# Substitutions in a minibinder against a DUF3168 protein

The target is a DUF3168 domain-containing protein from Halomonadaceae.

Target sequence: MLNLLNTVKGHLDQGGLFDGWSVVFYRWYDDDTAADAPPTVLIRPDGGGTSDQYGQRPDVVIAAMGAVNDPVTPGDLMQAVKLYLLEHFSAPQIVNFEILGDVAGPMMSANGRPVYQLNVRCWTENL

Starting binder: SRELSEAVLRAVEKRGEVKFPGGIVLKYNPEKLVPSDIDYIPLEDEDGNIYYIEAEELAEVLRQQ

Co-folded model of the target and the binder:
Amino acid sequence: MLNLLNTVKGHLDQGGLFDGWSVVFYRWYDDDTAADAPPTVLIRPDGGGTSDQYGQRPDVVIAAMGAVNDPVTPGDLMQAVKLYLLEHFSAPQIVNFEILGDVAGPMMSANGRPVYQLNVRCWTENL
Amino acid sequence: SRELSEAVLRAVEKRGEVKFPGGIVLKYNPEKLVPSDIDYIPLEDEDGNIYYIEAEELAEVLRQQ
Repeated sequence: MLNLLNTVKGHLDQGGLFDGWSVVFYRWYDDDTAADAPPTVLIRPDGGGTSDQYGQRPDVVIAAMGAVNDPVTPGDLMQAVKLYLLEHFSAPQIVNFEILGDVAGPMMSANGRPVYQLNVRCWTENL
Repeated sequence: SRELSEAVLRAVEKRGEVKFPGGIVLKYNPEKLVPSDIDYIPLEDEDGNIYYIEAEELAEVLRQQ
């Protein structure tokens, strides 16, 4: 799983998508120190991933949490992530990225930060 | 369990880093520890990305070493 998340992040980094963003894996914290906290991207496994007779199809969540009163910036980032994966639909050891639904959001964190989320199924071949 | 998470945290603190399968090495960052949620242990790569790894997963990784 750690190798999968690293591969997903590395693939998106080739697009420059996370320039100026803090990236964390597995969990983020929306604590109140964040009046000037950097906007943050989360990449984590989703417990809804499936295995079938054709191989493993782990699901990954990619999410962005922006500043208070700025729903546009994290929304634009997550739309760019979606479009990048649709255009660049494979990576080392990932045969295909499948977008599950669409960019969800804005959702509001407990501290009023806007959150957008995308669910991605990674069709893996030896991860 | 809290007992497992405390034991894992002590082991990670003592080692300073964790080596994962596939050759990835992450360093413990105590400044990122959330004291009210020690089930997730903050590890850091060379680029400064923070990984909040579940203590149960780290327990398994440490047993294999």

Every structure and outcome here is a computed prediction, not a laboratory measurement.

## D37W and Y51F

Q: Does predicted binding rise after D37W and Y51F in the starting binder?

A: No, it falls. Binder loop position 37 trades a negative charge for a bulky ring, and position 51 in strand 4 loses a hydroxyl. Neither design can be placed reliably on the target, so contacts offer no explanation. The starting binder remains the template, the best design so far, from which each variant is made.

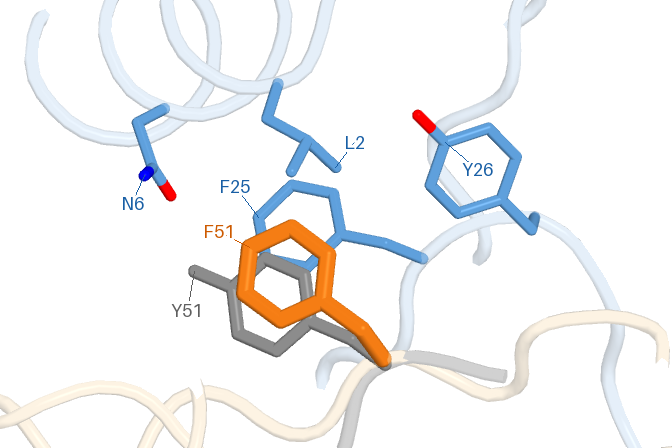
Binder Y51F, with the old side chain gray, the new one orange, and target L2, N6, F25 and Y26 blue. Only one of the repeated predictions is pictured each time, with dashes for its possible hydrogen bonds; some don't hold up in repeat predictions, and the text doesn't count them.

## G22A and Y52M

Q: Would G22A and Y52M leave the binder binding any differently from the template?

A: Yes, more weakly, by prediction. A flexible binder loop glycine gains a methyl group, and an aromatic ring in strand 4 becomes a slender chain. The placement is still too uncertain to show a cause, and both substitutions are dropped.

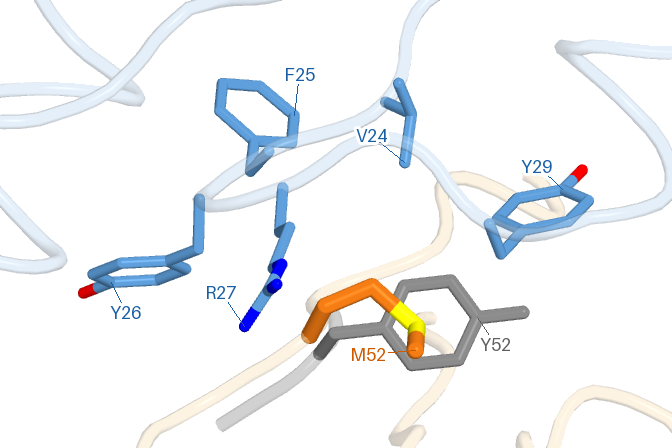
Binder Y52M with target V24, F25, Y26, R27 and Y29.

## I24M

Q: Does I24M damage the interface?

A: No, it likely benefits predicted binding. The binder now takes a well-defined position, with its M24, in strand 2, against target helix residues L2 and N6. Methionine is longer and more flexible than branched isoleucine, which may help it reach this surface. This variant becomes the template.

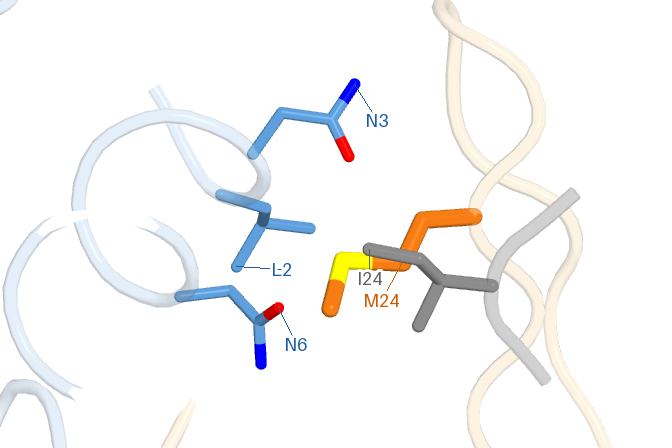
Binder I24M with target L2, N3 and N6.

## Y52W

Q: A quick check on Y52W: gain, loss or wash?

A: A predicted loss. Binder Y52 lies against target R27 and Y29, and its backbone hydrogen-bonds to that of target F25. Tryptophan keeps these contacts and adds target V24, but binder D45 loses its hydrogen bond to target N6. Fitting the larger ring may disturb the interface elsewhere, and Y52 stays.

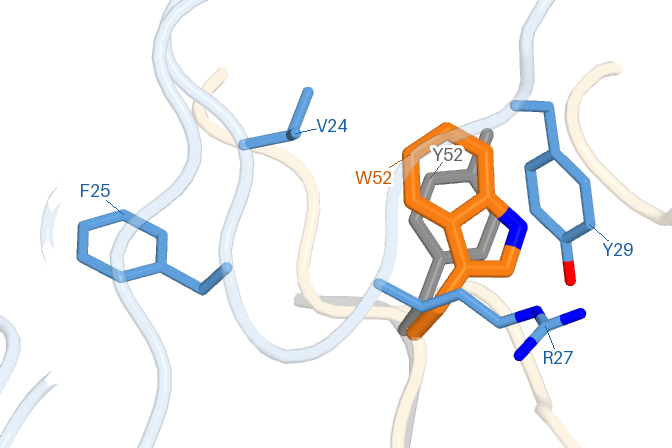
Binder Y52W with target V24, F25, R27 and Y29.

## Y40W and E57Y

Q: Are Y40W and E57Y together expected to enhance or reduce affinity?

A: They are expected to enhance it. In binder strand 3, W40 rests on target R27 as the tyrosine did. In helix 2, where glutamate had no steady partner, Y57 meets target T50, and binder P21 also gains contact with target D52. Wider coverage of this target loop may explain the gain, though this variant cannot separate the substitutions. Both enter the template.

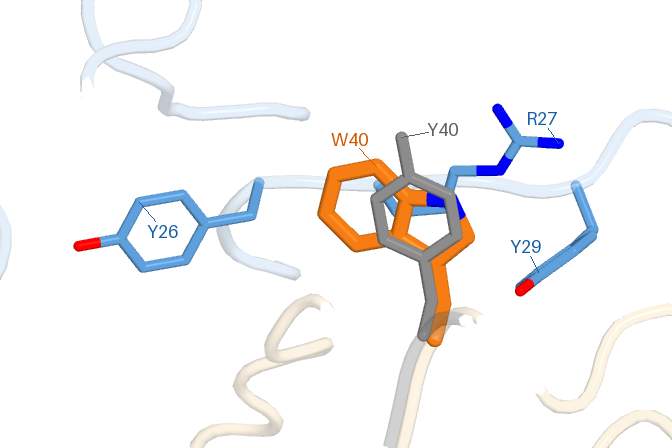
Binder Y40W with target Y26, R27 and Y29.

## Y51F

Q: Would Y51F alone make a stronger or a weaker candidate?

A: Far weaker, the prediction suggests. Binder Y51 nestles against target L2, F25 and Y26 and hydrogen-bonds to target N6. Without its hydroxyl, the binder has no reliable placement, so a ring of this size may need that polar link to the target helix. The template keeps Y51.

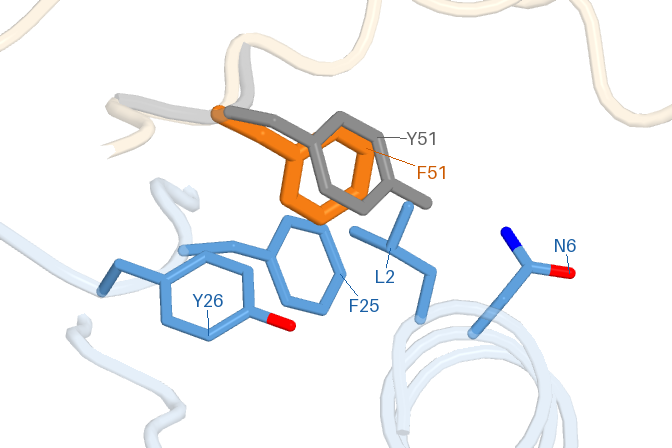
Binder Y51F overlaid on the template's pose, with target L2, N6, F25 and Y26.

## F20L and Y57E

Q: Does predicted binding rise after F20L and Y57E?

A: No, it falls sharply. In the template, binder F20 in strand 1 touches target L2, and binder Y57 touches target T50. With both rings gone, the placement becomes uncertain. An earlier template docked with E57, which casts suspicion on F20L, but that substitution is not tested alone. Neither is kept.

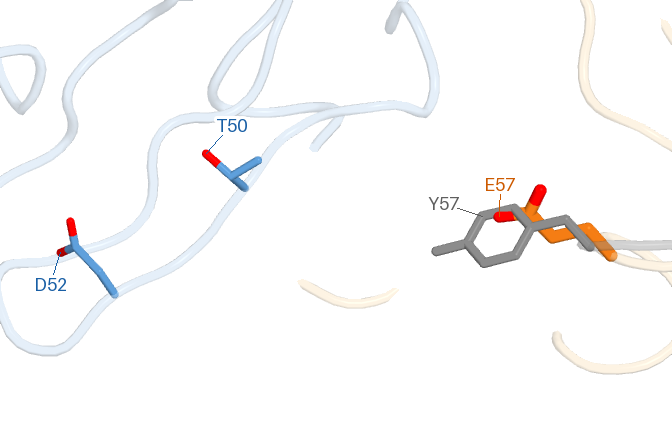
Binder Y57E with target T50 and D52.

## L26Y and N49V

Q: Would the binder bind any differently with L26Y and N49V?

A: Yes, it is predicted to bind far more weakly. In the template, binder L26 grazes target L2, while binder N49 lies against target K9 and F25 and hydrogen-bonds to K9. The variant docks differently: its Y26 contacts target M107 and hydrogen-bonds to target Q117, and its V49 meets target W28. These new contacts apparently cannot replace the original arrangement, and the template stands.

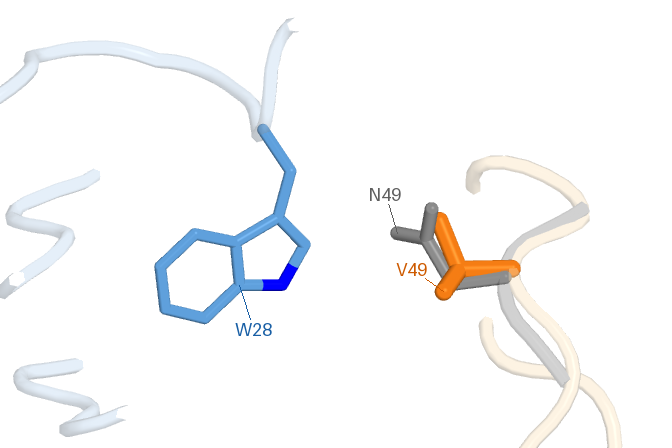
Binder N49V with target W28, the template overlaid on the variant's pose.

## G22A

Q: Can you tell whether G22A alone damages the interface?

A: Yes, predicted binding likely suffers badly. The backbone of binder G22 hydrogen-bonds to target N3, and with alanine no dependable complex emerges. Glycine allows tight turns and close approaches, so even a methyl group may distort this loop or crowd the target. G22 stays.

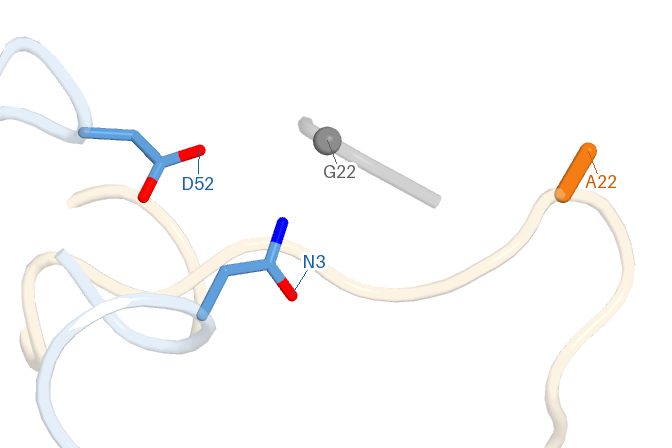
Binder G22A overlaid on the template's pose, with target N3 and D52.

## P21M and Y52D

Q: P21M with Y52D: gain, loss or wash?

A: A large predicted loss. Binder P21 normally rests on target D52, and binder Y52 on target R27 and Y29, but the variant has no settled position. Losing proline may loosen the loop, and short, charged aspartate cannot supply a ring's flat surface. Either could be responsible, and both are discarded.

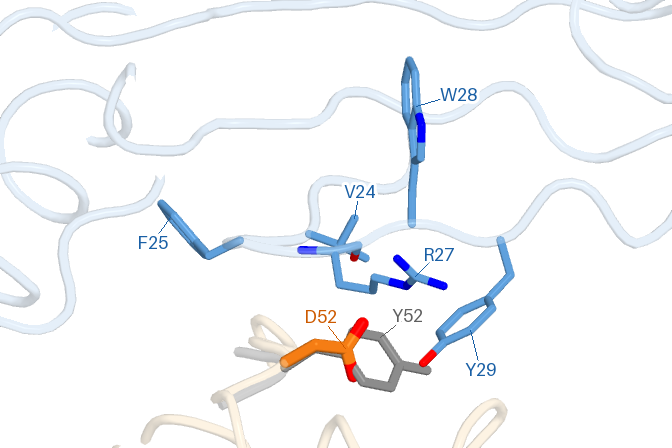
Binder Y52D overlaid on the template's pose, with target V24, F25, R27, W28 and Y29.

## Y51M

Q: Is Y51M expected to enhance or reduce affinity?

A: It is expected to reduce it greatly. The binder again cannot be placed with confidence. Methionine is hydrophobic, but lacks both the ring that meets target L2, F25 and Y26 and the hydroxyl suited to target N6. Hydrophobicity alone seems insufficient here, and the template is unchanged.

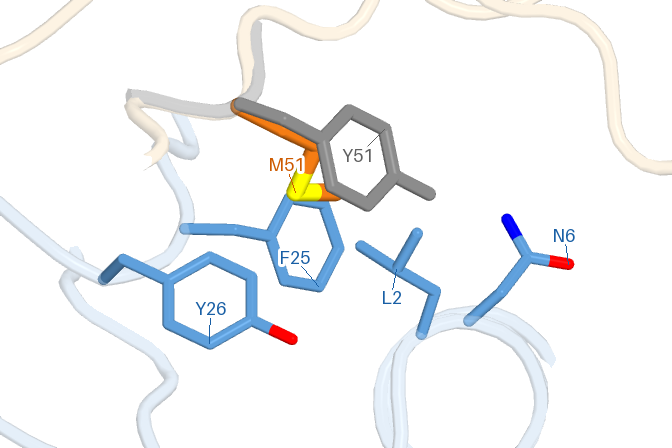
Binder Y51M overlaid on the template's pose, with target L2, N6, F25 and Y26.

## Y51D and Y52D

Q: Would the variant with Y51D and Y52D be a stronger or a weaker candidate?

A: Far weaker, as modelled. These binder tyrosines together cover target L2, F25, Y26, R27 and Y29, and without them no clear docking remains. Aspartates offer little nonpolar surface and are costly to shield from water, a probable mismatch for this largely aromatic patch. Neither is carried forward.

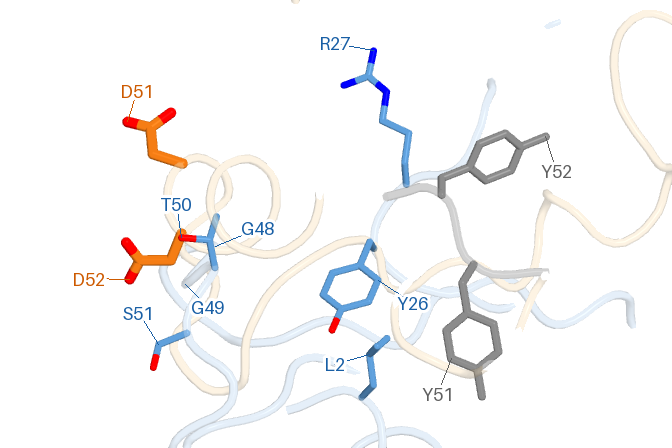
Binder Y51D and Y52D overlaid on the template's pose, with target residues including L2, Y26, R27 and T50.

## A11E and Y51W

Q: Does predicted binding rise after A11E and Y51W?

A: Yes, it rises greatly. Binder W51 keeps the tyrosine's contacts with target L2, F25 and Y26, and now presses against target L5 and N6 in place of the hydrogen bond to N6. Binder N49 loses its hydrogen bond to target K9 but gains contact with target V23, and binder I50 forms a backbone hydrogen bond with V23.

The larger ring may fill the space between the target's helix and strand well enough to make the hydroxyl unnecessary, as phenylalanine and methionine apparently cannot. Binder position 11, in helix 1, has no steady target contact before or after, so Y51W is the likelier cause, though it is not isolated. Both join the template.

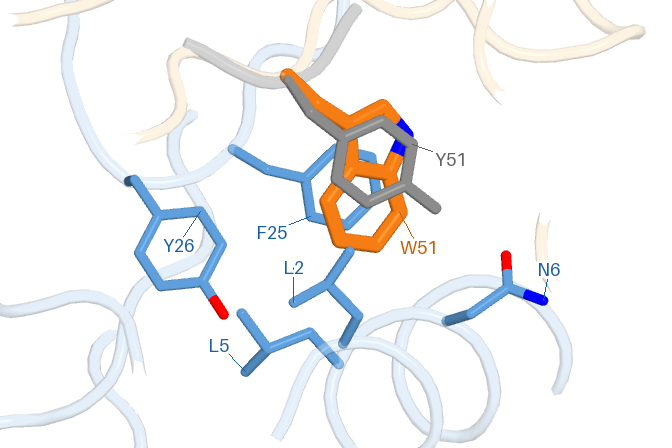
Binder Y51W with target L2, L5, N6, F25 and Y26.

## Y52I

Q: Would Y52I leave the binder binding any differently from the template?

A: Yes, more weakly in the prediction. Isoleucine retains the backbone bond to target F25 and the contacts with target R27 and Y29, but a nearby binder loop changes its grip. Binder D37 loses its hydrogen bond and packing with target Y29, and binder V34 swaps packing there for a backbone hydrogen bond. Binder L33 and S36 reach target Y29 and D30, respectively. The exchange seems unfavorable, and Y52 stays.

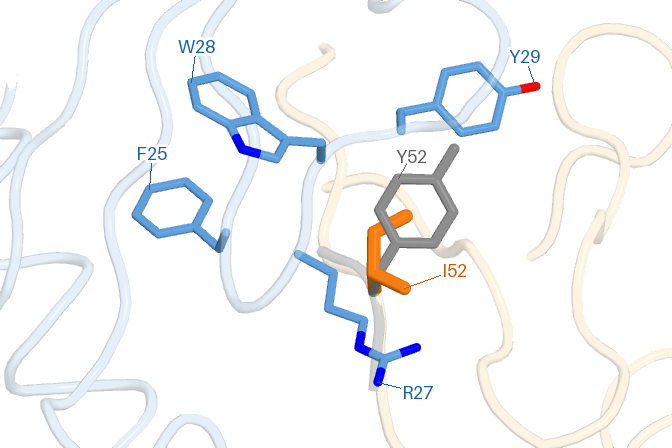
Binder Y52I with target F25, R27, W28 and Y29.

## P21H and Y52E

Q: Do P21H and Y52E damage the interface?

A: Yes, modelled binding likely suffers. Binder H21 only brushes target N3 and D52, whereas proline sat against D52. Binder E52 keeps the backbone bond to target F25 and contact with target R27, but loses target Y29 and shows no salt bridge to the arginine. Binder N49 and I50 also let go of target V23. The looser fit may stem from either substitution, and neither is kept.

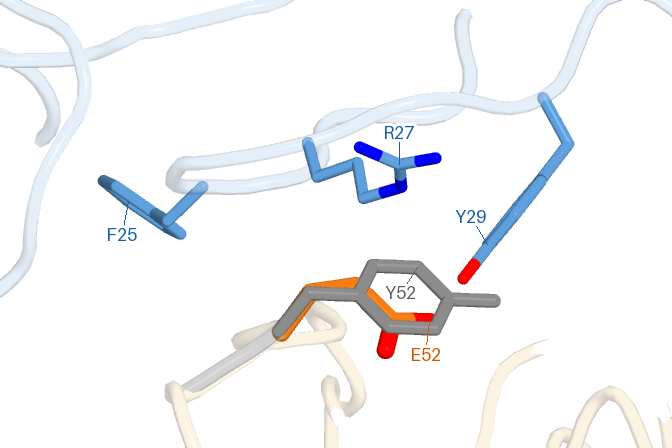
Binder Y52E with target F25, R27 and Y29.

## N49E

Q: A quick check on N49E: gain, loss or wash?

A: A large computed loss. Binder N49 sits against target V23 and F25, whereas the variant docks differently and its E49 has no lasting target contact. A longer, charged side chain probably suits these nonpolar neighbors poorly. The template retains N49.

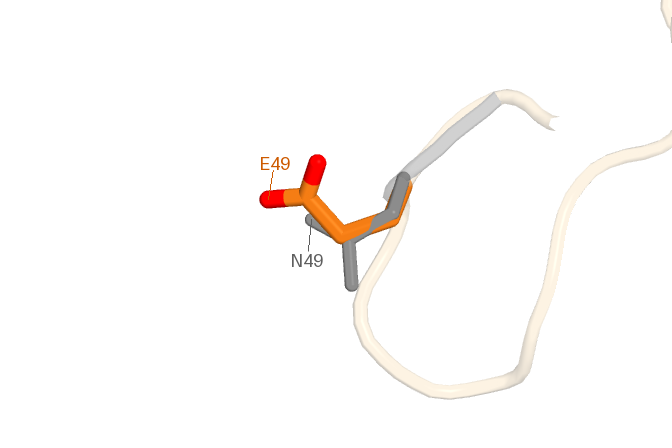
Binder N49E, with the template overlaid on the variant's pose and no target residue near enough to draw.

## W40Y

Q: Is W40Y expected to enhance or reduce affinity?

A: It is expected to do neither. Binder W40 touches target Y26 and R27, while tyrosine keeps only R27, and binder Y57 loses contact with target S51. Either ring seems adequate, which hints that E57Y drove the earlier paired gain, although the template has since changed. W40 remains.

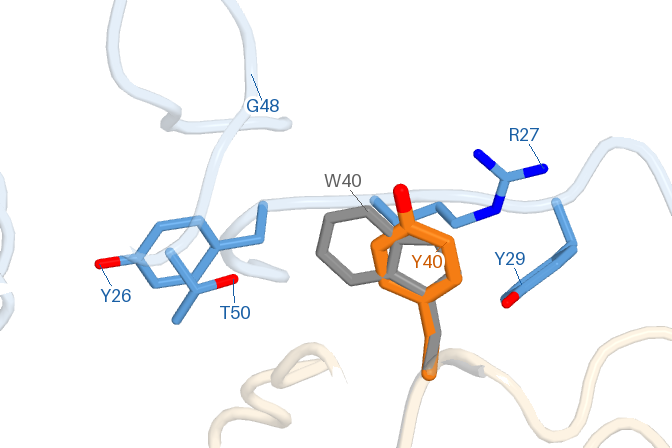
Binder W40Y with target Y26, R27, Y29, G48 and T50.

## D45E and Y52R

Q: Would D45E with Y52R make a stronger or a weaker candidate?

A: Far weaker, by prediction. Binder D45, in strand 3, only skims target F25, while binder Y52 lies on target R27 and Y29. The variant has no trustworthy placement. Arginine may be repelled by target R27, but an effect of the longer acid at binder position 45 cannot be excluded. Both are dropped.

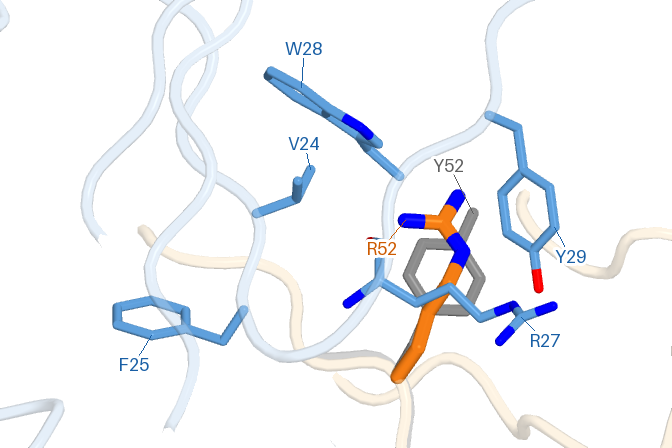
Binder Y52R overlaid on the template's pose, with target V24, F25, R27, W28 and Y29.

## What this target wants from a binder

The best design overall carries A11E, I24M, Y40W, Y51W and E57Y. It has a confidently modelled interface and is predicted to bind far better than the start.

Final binder: SRELSEAVLREVEKRGEVKFPGGMVLKYNPEKLVPSDIDWIPLEDEDGNIWYIEAEYLAEVLRQQ

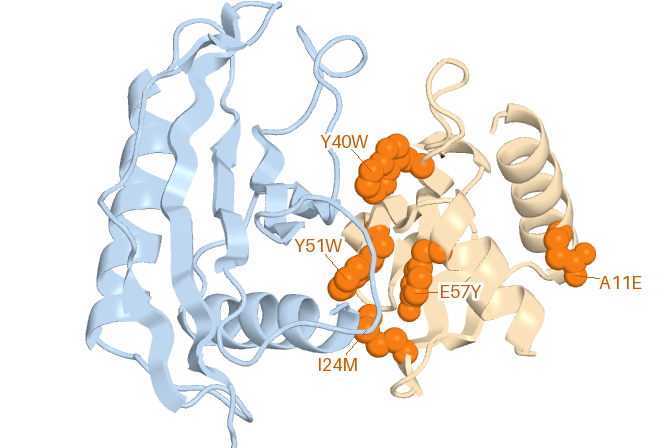
The final complex, with the target pale blue, the binder pale orange, and side chains that differ from the start as orange spheres.

The predictions favor a binder strand paired with the target's strand, through backbone hydrogen bonds from binder I50 to target V23 and F25, and from binder Y52 to target F25. On that binder strand, they favor tryptophan at 51, spanning target L2, L5, N6, F25 and Y26, and tyrosine at 52, against target R27 and Y29. Neutral asparagine is preferred to glutamate at 49.

Toward the target helix, they favor methionine at binder position 24 and glycine at 22, with F20 retained beside target L2. Either tyrosine or tryptophan serves at binder position 40, against target R27. In the final model, binder D37 forms a salt bridge with that arginine and a hydrogen bond with target Y29, while binder P21, I53, E54 and Y57 cover the target loop from G49 to D52. These supporting residues, like F20, are not tested singly.

The predictions disfavor phenylalanine or methionine at binder position 51 and even a small side chain at 22. Every variant that replaces binder Y52, or puts a charge at 49, 51 or 52, also fares worse, though many carry a second substitution.